# Fitting a nanobody to a helix-turn-helix regulator

A protein surface that mixes charged and oily side chains poses a chemical problem. Covering the oily ones is favorable, but any charge or backbone group buried along with them needs a partner to replace the water it loses. Our target, a helix-turn-helix transcriptional regulator from Campylobacterales, offers such a mixture.

Target sequence, possibly one domain of the protein: MEAYQKIKMIRKILGLSQEEFASKIGMKQRNYSYLENGQYELSYRVLRSIIETYDVNLCWFWYGKGEMFCK

Starting nanobody (VHH): QVQLVESGGGLAQAGGSLRLSCAASGRTDDDDVMAWFRQPPGKEREFVAAGIFSEGLTYYADSVKGRFTISRDNAKNTVYLQMNSLKPEDTAVYYCAAINTDSYSSSRSRYYWGQGTQVTVSS

Computed backbone of the complex, before any changes:
Amino acid sequence: MEAYQKIKMIRKILGLSQEEFASKIGMKQRNYSYLENGQYELSYRVLRSIIETYDVNLCWFWYGKGEMFCK
Amino acid sequence: QVQLVESGGGLAQAGGSLRLSCAASGRTDDDDVMAWFRQPPGKEREFVAAGIFSEGLTYYADSVKGRFTISRDNAKNTVYLQMNSLKPEDTAVYYCAAINTDSYSSSRSRYYWGQGTQVTVSS
């Protein structure tokens, strides 16, 4: 899975709309939609915000090891 | 509205296999997450598997990776959970779920649940 596909899966599993997901990381929904659909590069700062805000397991995100979210 | 009906549960021996089905009726978005959850006896409902079939994306709980497979039929009406190498700890009520997420709205996502099907695995 590409990084933008993992981000889409994270959002959908959490049951959040794009607007809700984006607002919690300080993004406008339109810009987030481009990110989630792979239409521009994922910046380090945005990725870090997603991981920290939603408690994403880095081993899963990079290596596919473990659960999607930290326990 | 979406209605989900699970079937295919029953009694299995450890090491055996079962295939659960989830028949969806009503309107579904091809981008919806279709998922399986389970509730073991005396425990909270836990995640098992999910798919966004329009994207070919799947995700599994660690406890079922390599043993369980989520899939959908060609008519897009039925979601399956193929359960192989069953263990007694897989004993639970299994629930099908559809997760609708509105990409263009501030509305919260809607979860649609089936009534559940019992799976019992004996040693």

Every structure and binding outcome here comes from computation, not from experiment. Numbering runs sequentially along each chain and follows no antibody scheme. Each mutant is made from, and compared with, the working design, meaning the best so far. At first that is the starting nanobody, whose position on the target is uncertain.

## I99F

Changing I99 to phenylalanine, in the binder's CDR3 loop, gives a poorer predicted binder. A branched aliphatic side chain becomes a larger, flat ring. Neither version docks reliably, so contacts cannot explain the drop, and I99 stays.

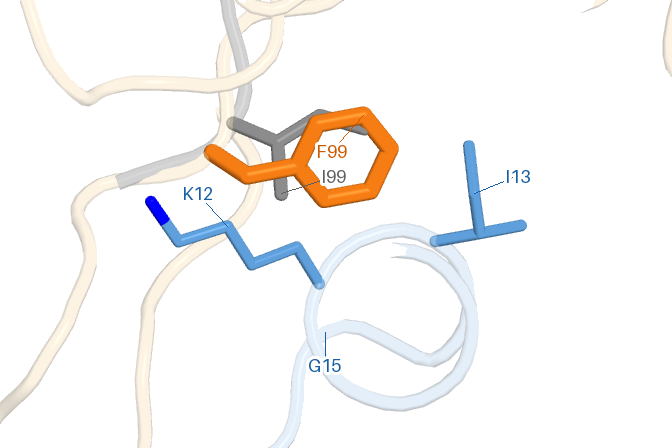
I99F near target K12, I13 and G15, with the old side chain gray, the new one orange and the target's residues blue. In every panel, a dashed line is a polar contact in that particular model; the text follows the consensus of the predictions, so the two can differ.

## Y59N

Y59N, in CDR2, leaves predicted affinity about the same. The asparagine hydrogen-bonds to target W60 and rests against W60 and M68, whereas the tyrosine has no dependable placement for comparison. A describable contact is not necessarily a gain, and the change is not kept.

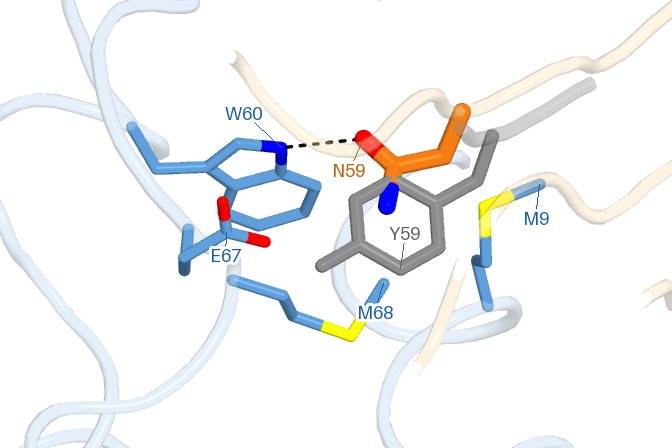
Y59N beside target M9, W60, E67 and M68.

## S103D

With S103D in CDR3, the mutant ranks level with the still unplaced working design. The aspartate forms salt bridges with target R11 and K12, lies against Q18 and makes a backbone-to-backbone hydrogen bond with it. It also approaches the acidic target E36, and that repulsion may offset the attraction. S103 remains.

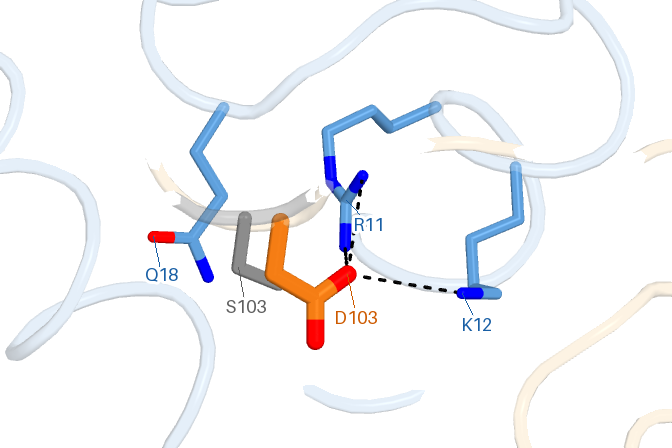
S103D with target R11, K12 and Q18.

## Y59R and S105N

Together, Y59R in CDR2 and S105N in CDR3 are predicted to weaken binding. One trades an aromatic ring for a positive charge, and the other enlarges a small polar residue. With no reliable pose before or after, neither can be singled out, and both are dropped.

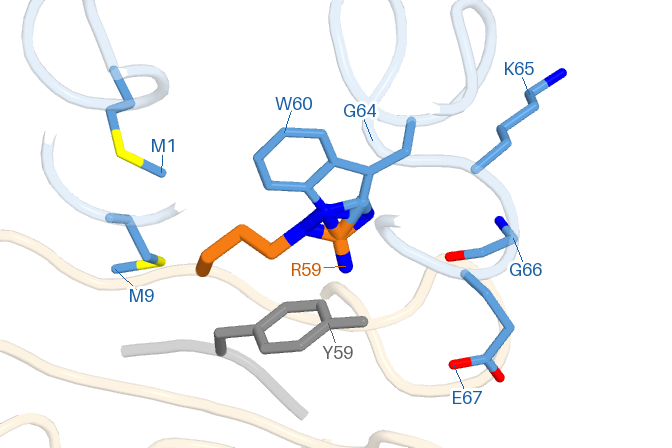
Y59R among target M1, M9, W60, G64, K65, G66 and E67.

## S105G

S105G scores about even with the working design. Glycine removes the hydroxyl and loosens the CDR3 backbone, but the nanobody's placement remains unresolved. The serine stays.

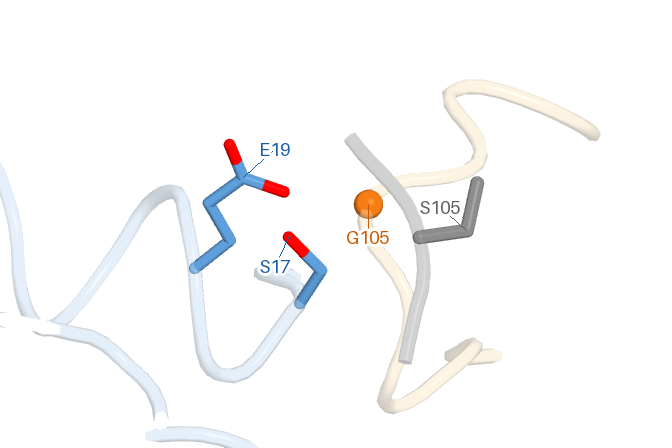
S105G near target S17 and E19.

## S106Y

Next along CDR3, S106Y makes no appreciable difference to predicted binding. Tyrosine offers far more surface than serine, yet neither version settles convincingly on the target. The change is set aside.

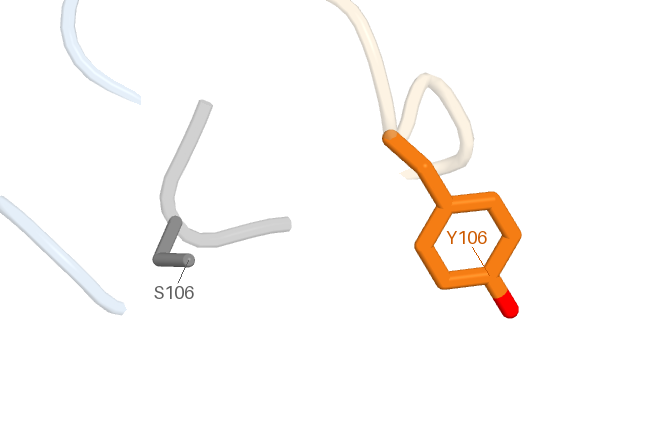
S106Y, with the old binder laid onto the new pose and no target residue close enough to draw.

## I99R and R108E

The CDR3 pair I99R and R108E ranks about the same as the working design. One adds a positive charge and the other turns a positive charge negative. Docking stays uncertain, so we cannot tell whether both are neutral or their effects cancel. Neither is retained.

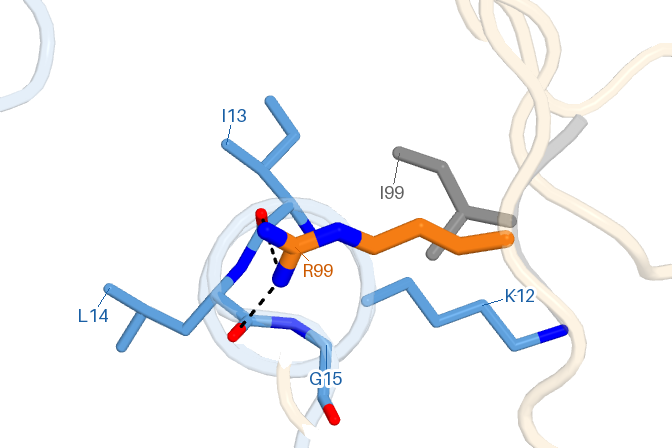
I99R near target K12, I13, L14 and G15.

## D102S

Predicted affinity is higher with D102S in CDR3. The nanobody now takes up a definite pose, in which the serine only grazes target R11, S17 and Q18. Such light contact suggests that the benefit comes from removing the aspartate, whose charge may be costly to bury or may favor another loop shape. D102S enters the working design.

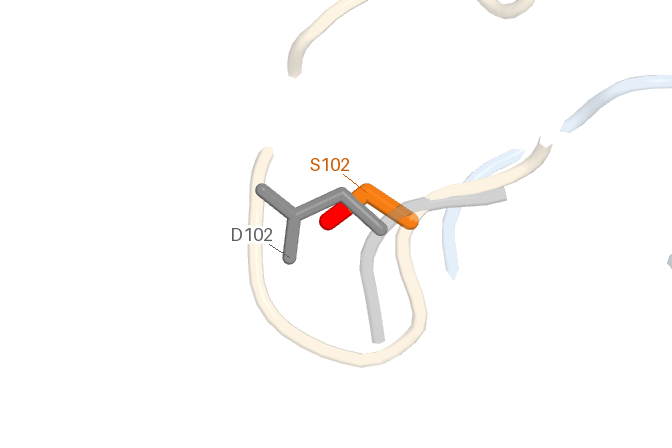
D102S, with no target residue near enough to be drawn.

## Y111L

Y111L, late in CDR3, scores far below the new working design. The tyrosine hydrogen-bonds to the backbone of target I13. Leucine has no hydroxyl to do this, and the mutant loses its defined pose. That bond probably helps anchor the loop, although the ring is lost too and may also matter. Y111 is kept.

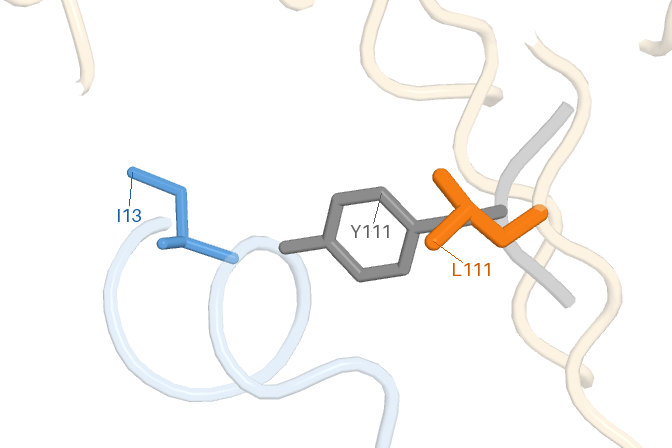
Y111L next to target I13.

## T101Q

The CDR3 change T101Q lowers predicted affinity. Threonine sits against target K12 and G15, while with glutamine the pose becomes uncertain. Because G15 has no side chain, the binder here meets the target's backbone, and a longer residue may not fit. The threonine stays.

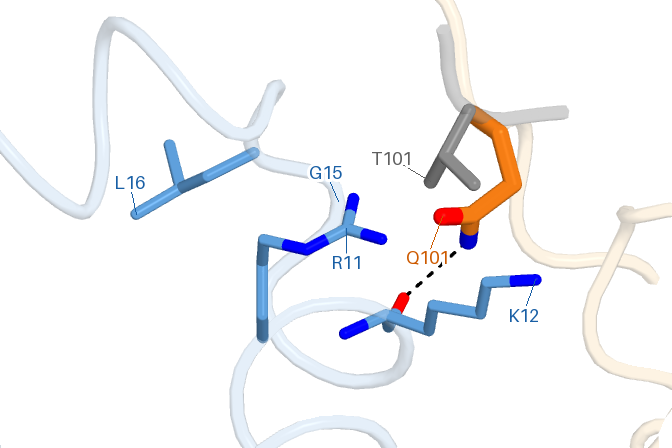
T101Q with target R11, K12, G15 and L16.

## T101W

At the same position, T101W is a far poorer predicted binder. Threonine's fit against target K12 and G15 again gives way to unreliable docking. Both larger residues rank lower, and the bulkier one falls further, which suggests that space is tight. T101 is retained.

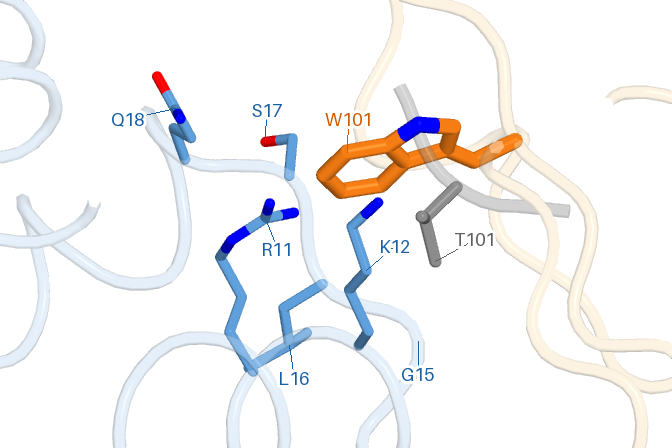
T101W with target R11, K12, G15, L16, S17 and Q18.

## S109I

S109I, also in CDR3, is predicted to weaken binding sharply. The serine lies against target G15 and hydrogen-bonds to its backbone through both main chain and side chain. With isoleucine, no dependable pose remains. Its branched bulk cannot replace the hydroxyl and probably obstructs the close approach of the two backbones. S109 stays.

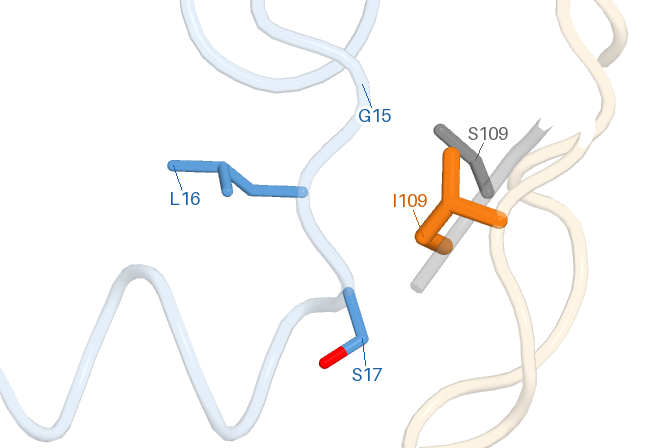
S109I beside target G15, L16 and S17.

## V33A

V33A, in CDR1, scores far above the working design. Valine presses against target K12, whereas alanine just brushes it. Elsewhere, binder D31 gains salt bridges with target K8 and K12, and framework residue F47 comes to rest on target I13. Trimming the side chain plausibly makes room for the lysine and lets the surfaces settle together. The working design now carries D102S and V33A.

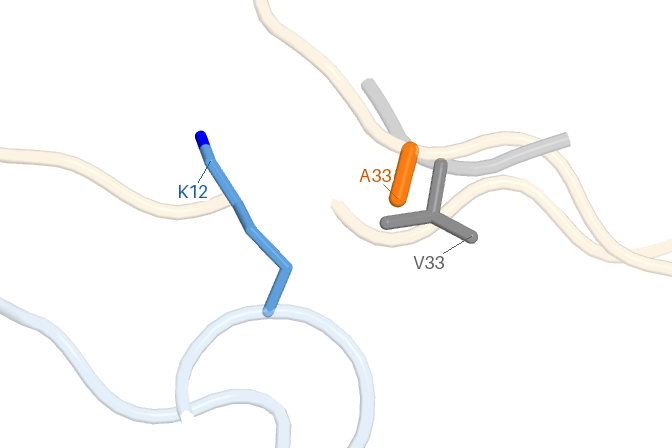
V33A next to target K12.

## S107P

The ranking hardly moves with S107P in CDR3. Serine and proline alike make only glancing contact with target E20. The loop seems to tolerate proline's rigid ring without profiting from it, so the change is not adopted.

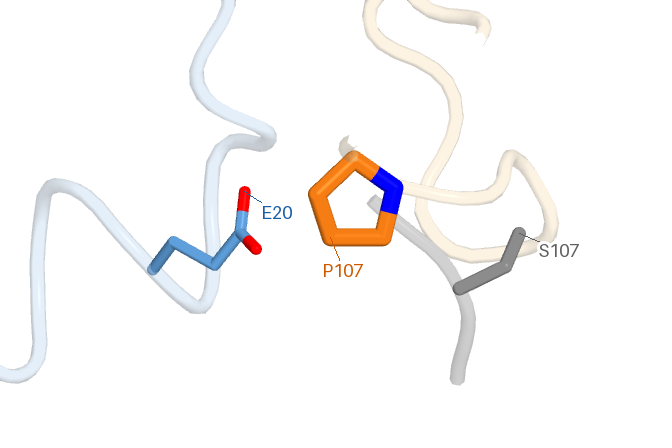
S107P near target E20, with the old binder laid onto the new pose.

## N100L and R110G

Made together in CDR3, N100L and R110G are predicted to strengthen binding. Neither position keeps a steady hold on the target, before or after, but binder S105 gains a hydrogen bond to target E20. The effect is probably indirect, perhaps through the shape of the loop. Credit cannot be divided between the changes, and both join the working design.

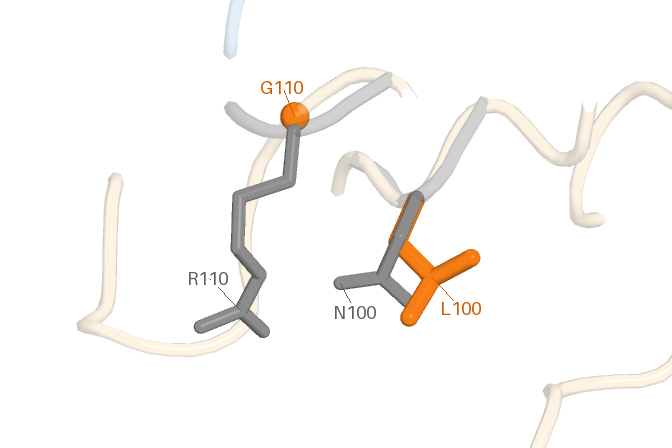
R110G and N100L, with no target residue within drawing range.

## I99R

On its own, in the current background, I99R ranks far lower. Isoleucine only skims target K12, I13 and G15. Arginine reaches target L16 and S17 but brings its positive charge close to R11 and K12, and the pose shifts.

Binder D31 loses its backbone hydrogen bond to target K12, and binder Y59 and D62 lose their hydrogen bonds to target E67. New contacts do not compensate: binder D29 forms a salt bridge with K12, A33 leans on that lysine, and D62 leans on E67. Repulsion is a likely cause. The earlier neutral result included R108E and had no settled pose to lose. I99 stays.

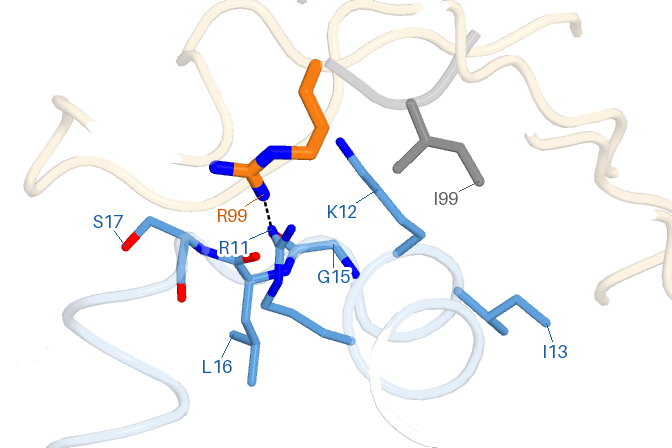
I99R among target R11, K12, I13, G15, L16 and S17.

## D31Y

Predicted affinity is far lower with D31Y in CDR1. Aspartate holds target K12 by a salt bridge and a backbone hydrogen bond, while tyrosine makes no lasting contact. The loss spreads: binder K65, T101 and S102 give up contacts with target G64, G15 and Q18, respectively.

Binder D62, I99 and G110 gain contacts with target E67, K12 and G15, in that order, without rescuing the mutant. The charge pair appears to help position the whole nanobody, and D31 is kept.

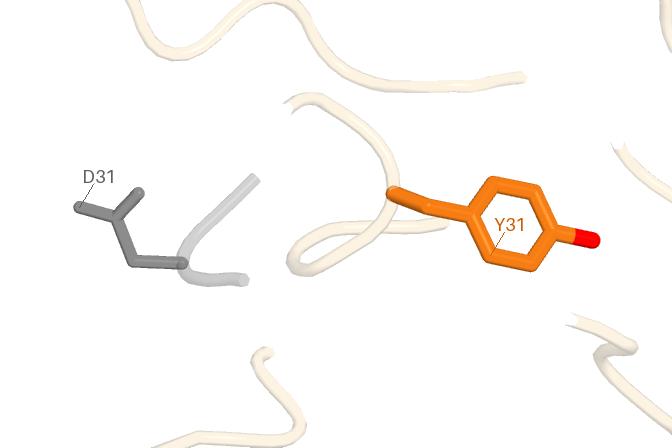
D31Y, with the old binder laid onto the new pose and no target residue close enough to appear.

## T58I and S105T

Combining T58I in CDR2 with S105T in CDR3 gives a comparable predicted binder. Either residue at binder position 58 merely brushes target M1 and M9. Threonine at 105 keeps the hydrogen bond to target E20 and adds one to S17. An extra bond may gain little if it only replaces one to water, though the two changes are not separated here. Neither is carried forward.

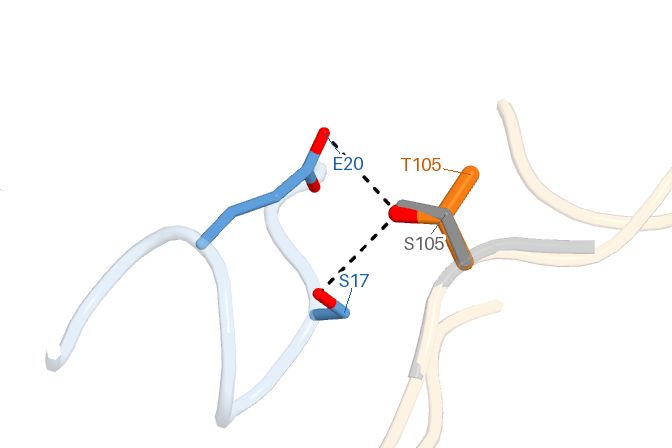
S105T with target S17 and E20.

## L57Y

L57Y, in CDR2, scores below the working design. Leucine nestles against target M1 and Q5. Tyrosine stays against Q5 and hydrogen-bonds to it, but loses M1. The new polar bond apparently does not repay the lost hydrophobic contact, so L57 remains.

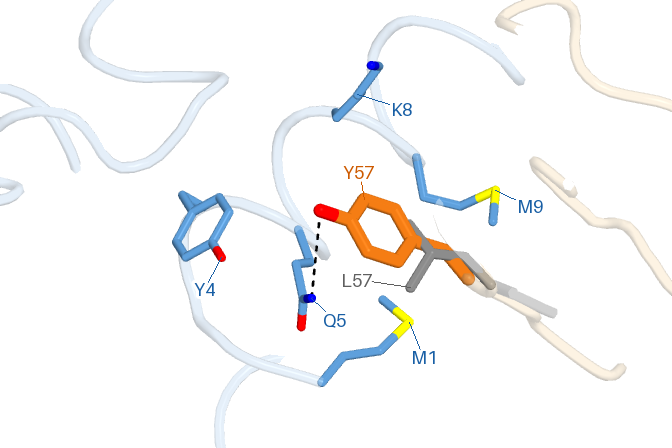
L57Y with target M1, Y4, Q5, K8 and M9.

## The resulting design

The best design carries V33A, N100L, D102S and R110G. It is a far better predicted binder than the starting nanobody, and its interface is modelled with confidence.

Final sequence: QVQLVESGGGLAQAGGSLRLSCAASGRTDDDDAMAWFRQPPGKEREFVAAGIFSEGLTYYADSVKGRFTISRDNAKNTVYLQMNSLKPEDTAVYYCAAILTSSYSSSRSGYYWGQGTQVTVSS

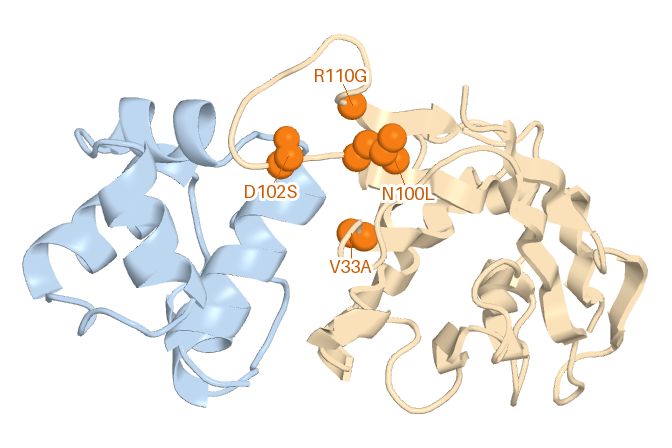
The whole final complex, with the target pale blue, the binder pale orange and the side chains that differ from the start as orange spheres.

## What this target wants from a binder

At the target's basic first helix, the predictions favor well-placed acidic partners and room for K12. Binder D31 pairs with target K12, and binder E55 with target K8. A small alanine suits binder position 33, and a positive charge at 99 is best avoided. More acid is not always useful, since serine outranks aspartate at 102 and aspartate adds nothing at 103.

The target's oily patch is covered by hydrophobic and aromatic side chains. Binder F47 and A50 meet target I13, binder I52 lies across target K8, M9 and K12, and binder L57 covers target M1 and Q5. Binder Y59 spans target M9, I13, W60 and M68 and hydrogen-bonds to E67 and the M68 backbone. Framework residues D62 and K65 add hydrogen bonds to target E67 and G64. Most of these roles rest on the modelled structure alone.

Along target residues 11 to 20, the predictions favor compact polar side chains and close backbone pairing. Binder T101 hydrogen-bonds to target R11 and K12, while binder S102 and S103 pair with the target backbone at Q18 and, for S103, E19. Binder S105 reaches target E20, and binder Y104 extends to target E19 and Q29. The predictions also favor keeping Y111, whose hydroxyl meets the backbone of target I13. Avoid bulk at binder positions 101 and 109, and do not assume that an added hydrogen bond means higher predicted affinity.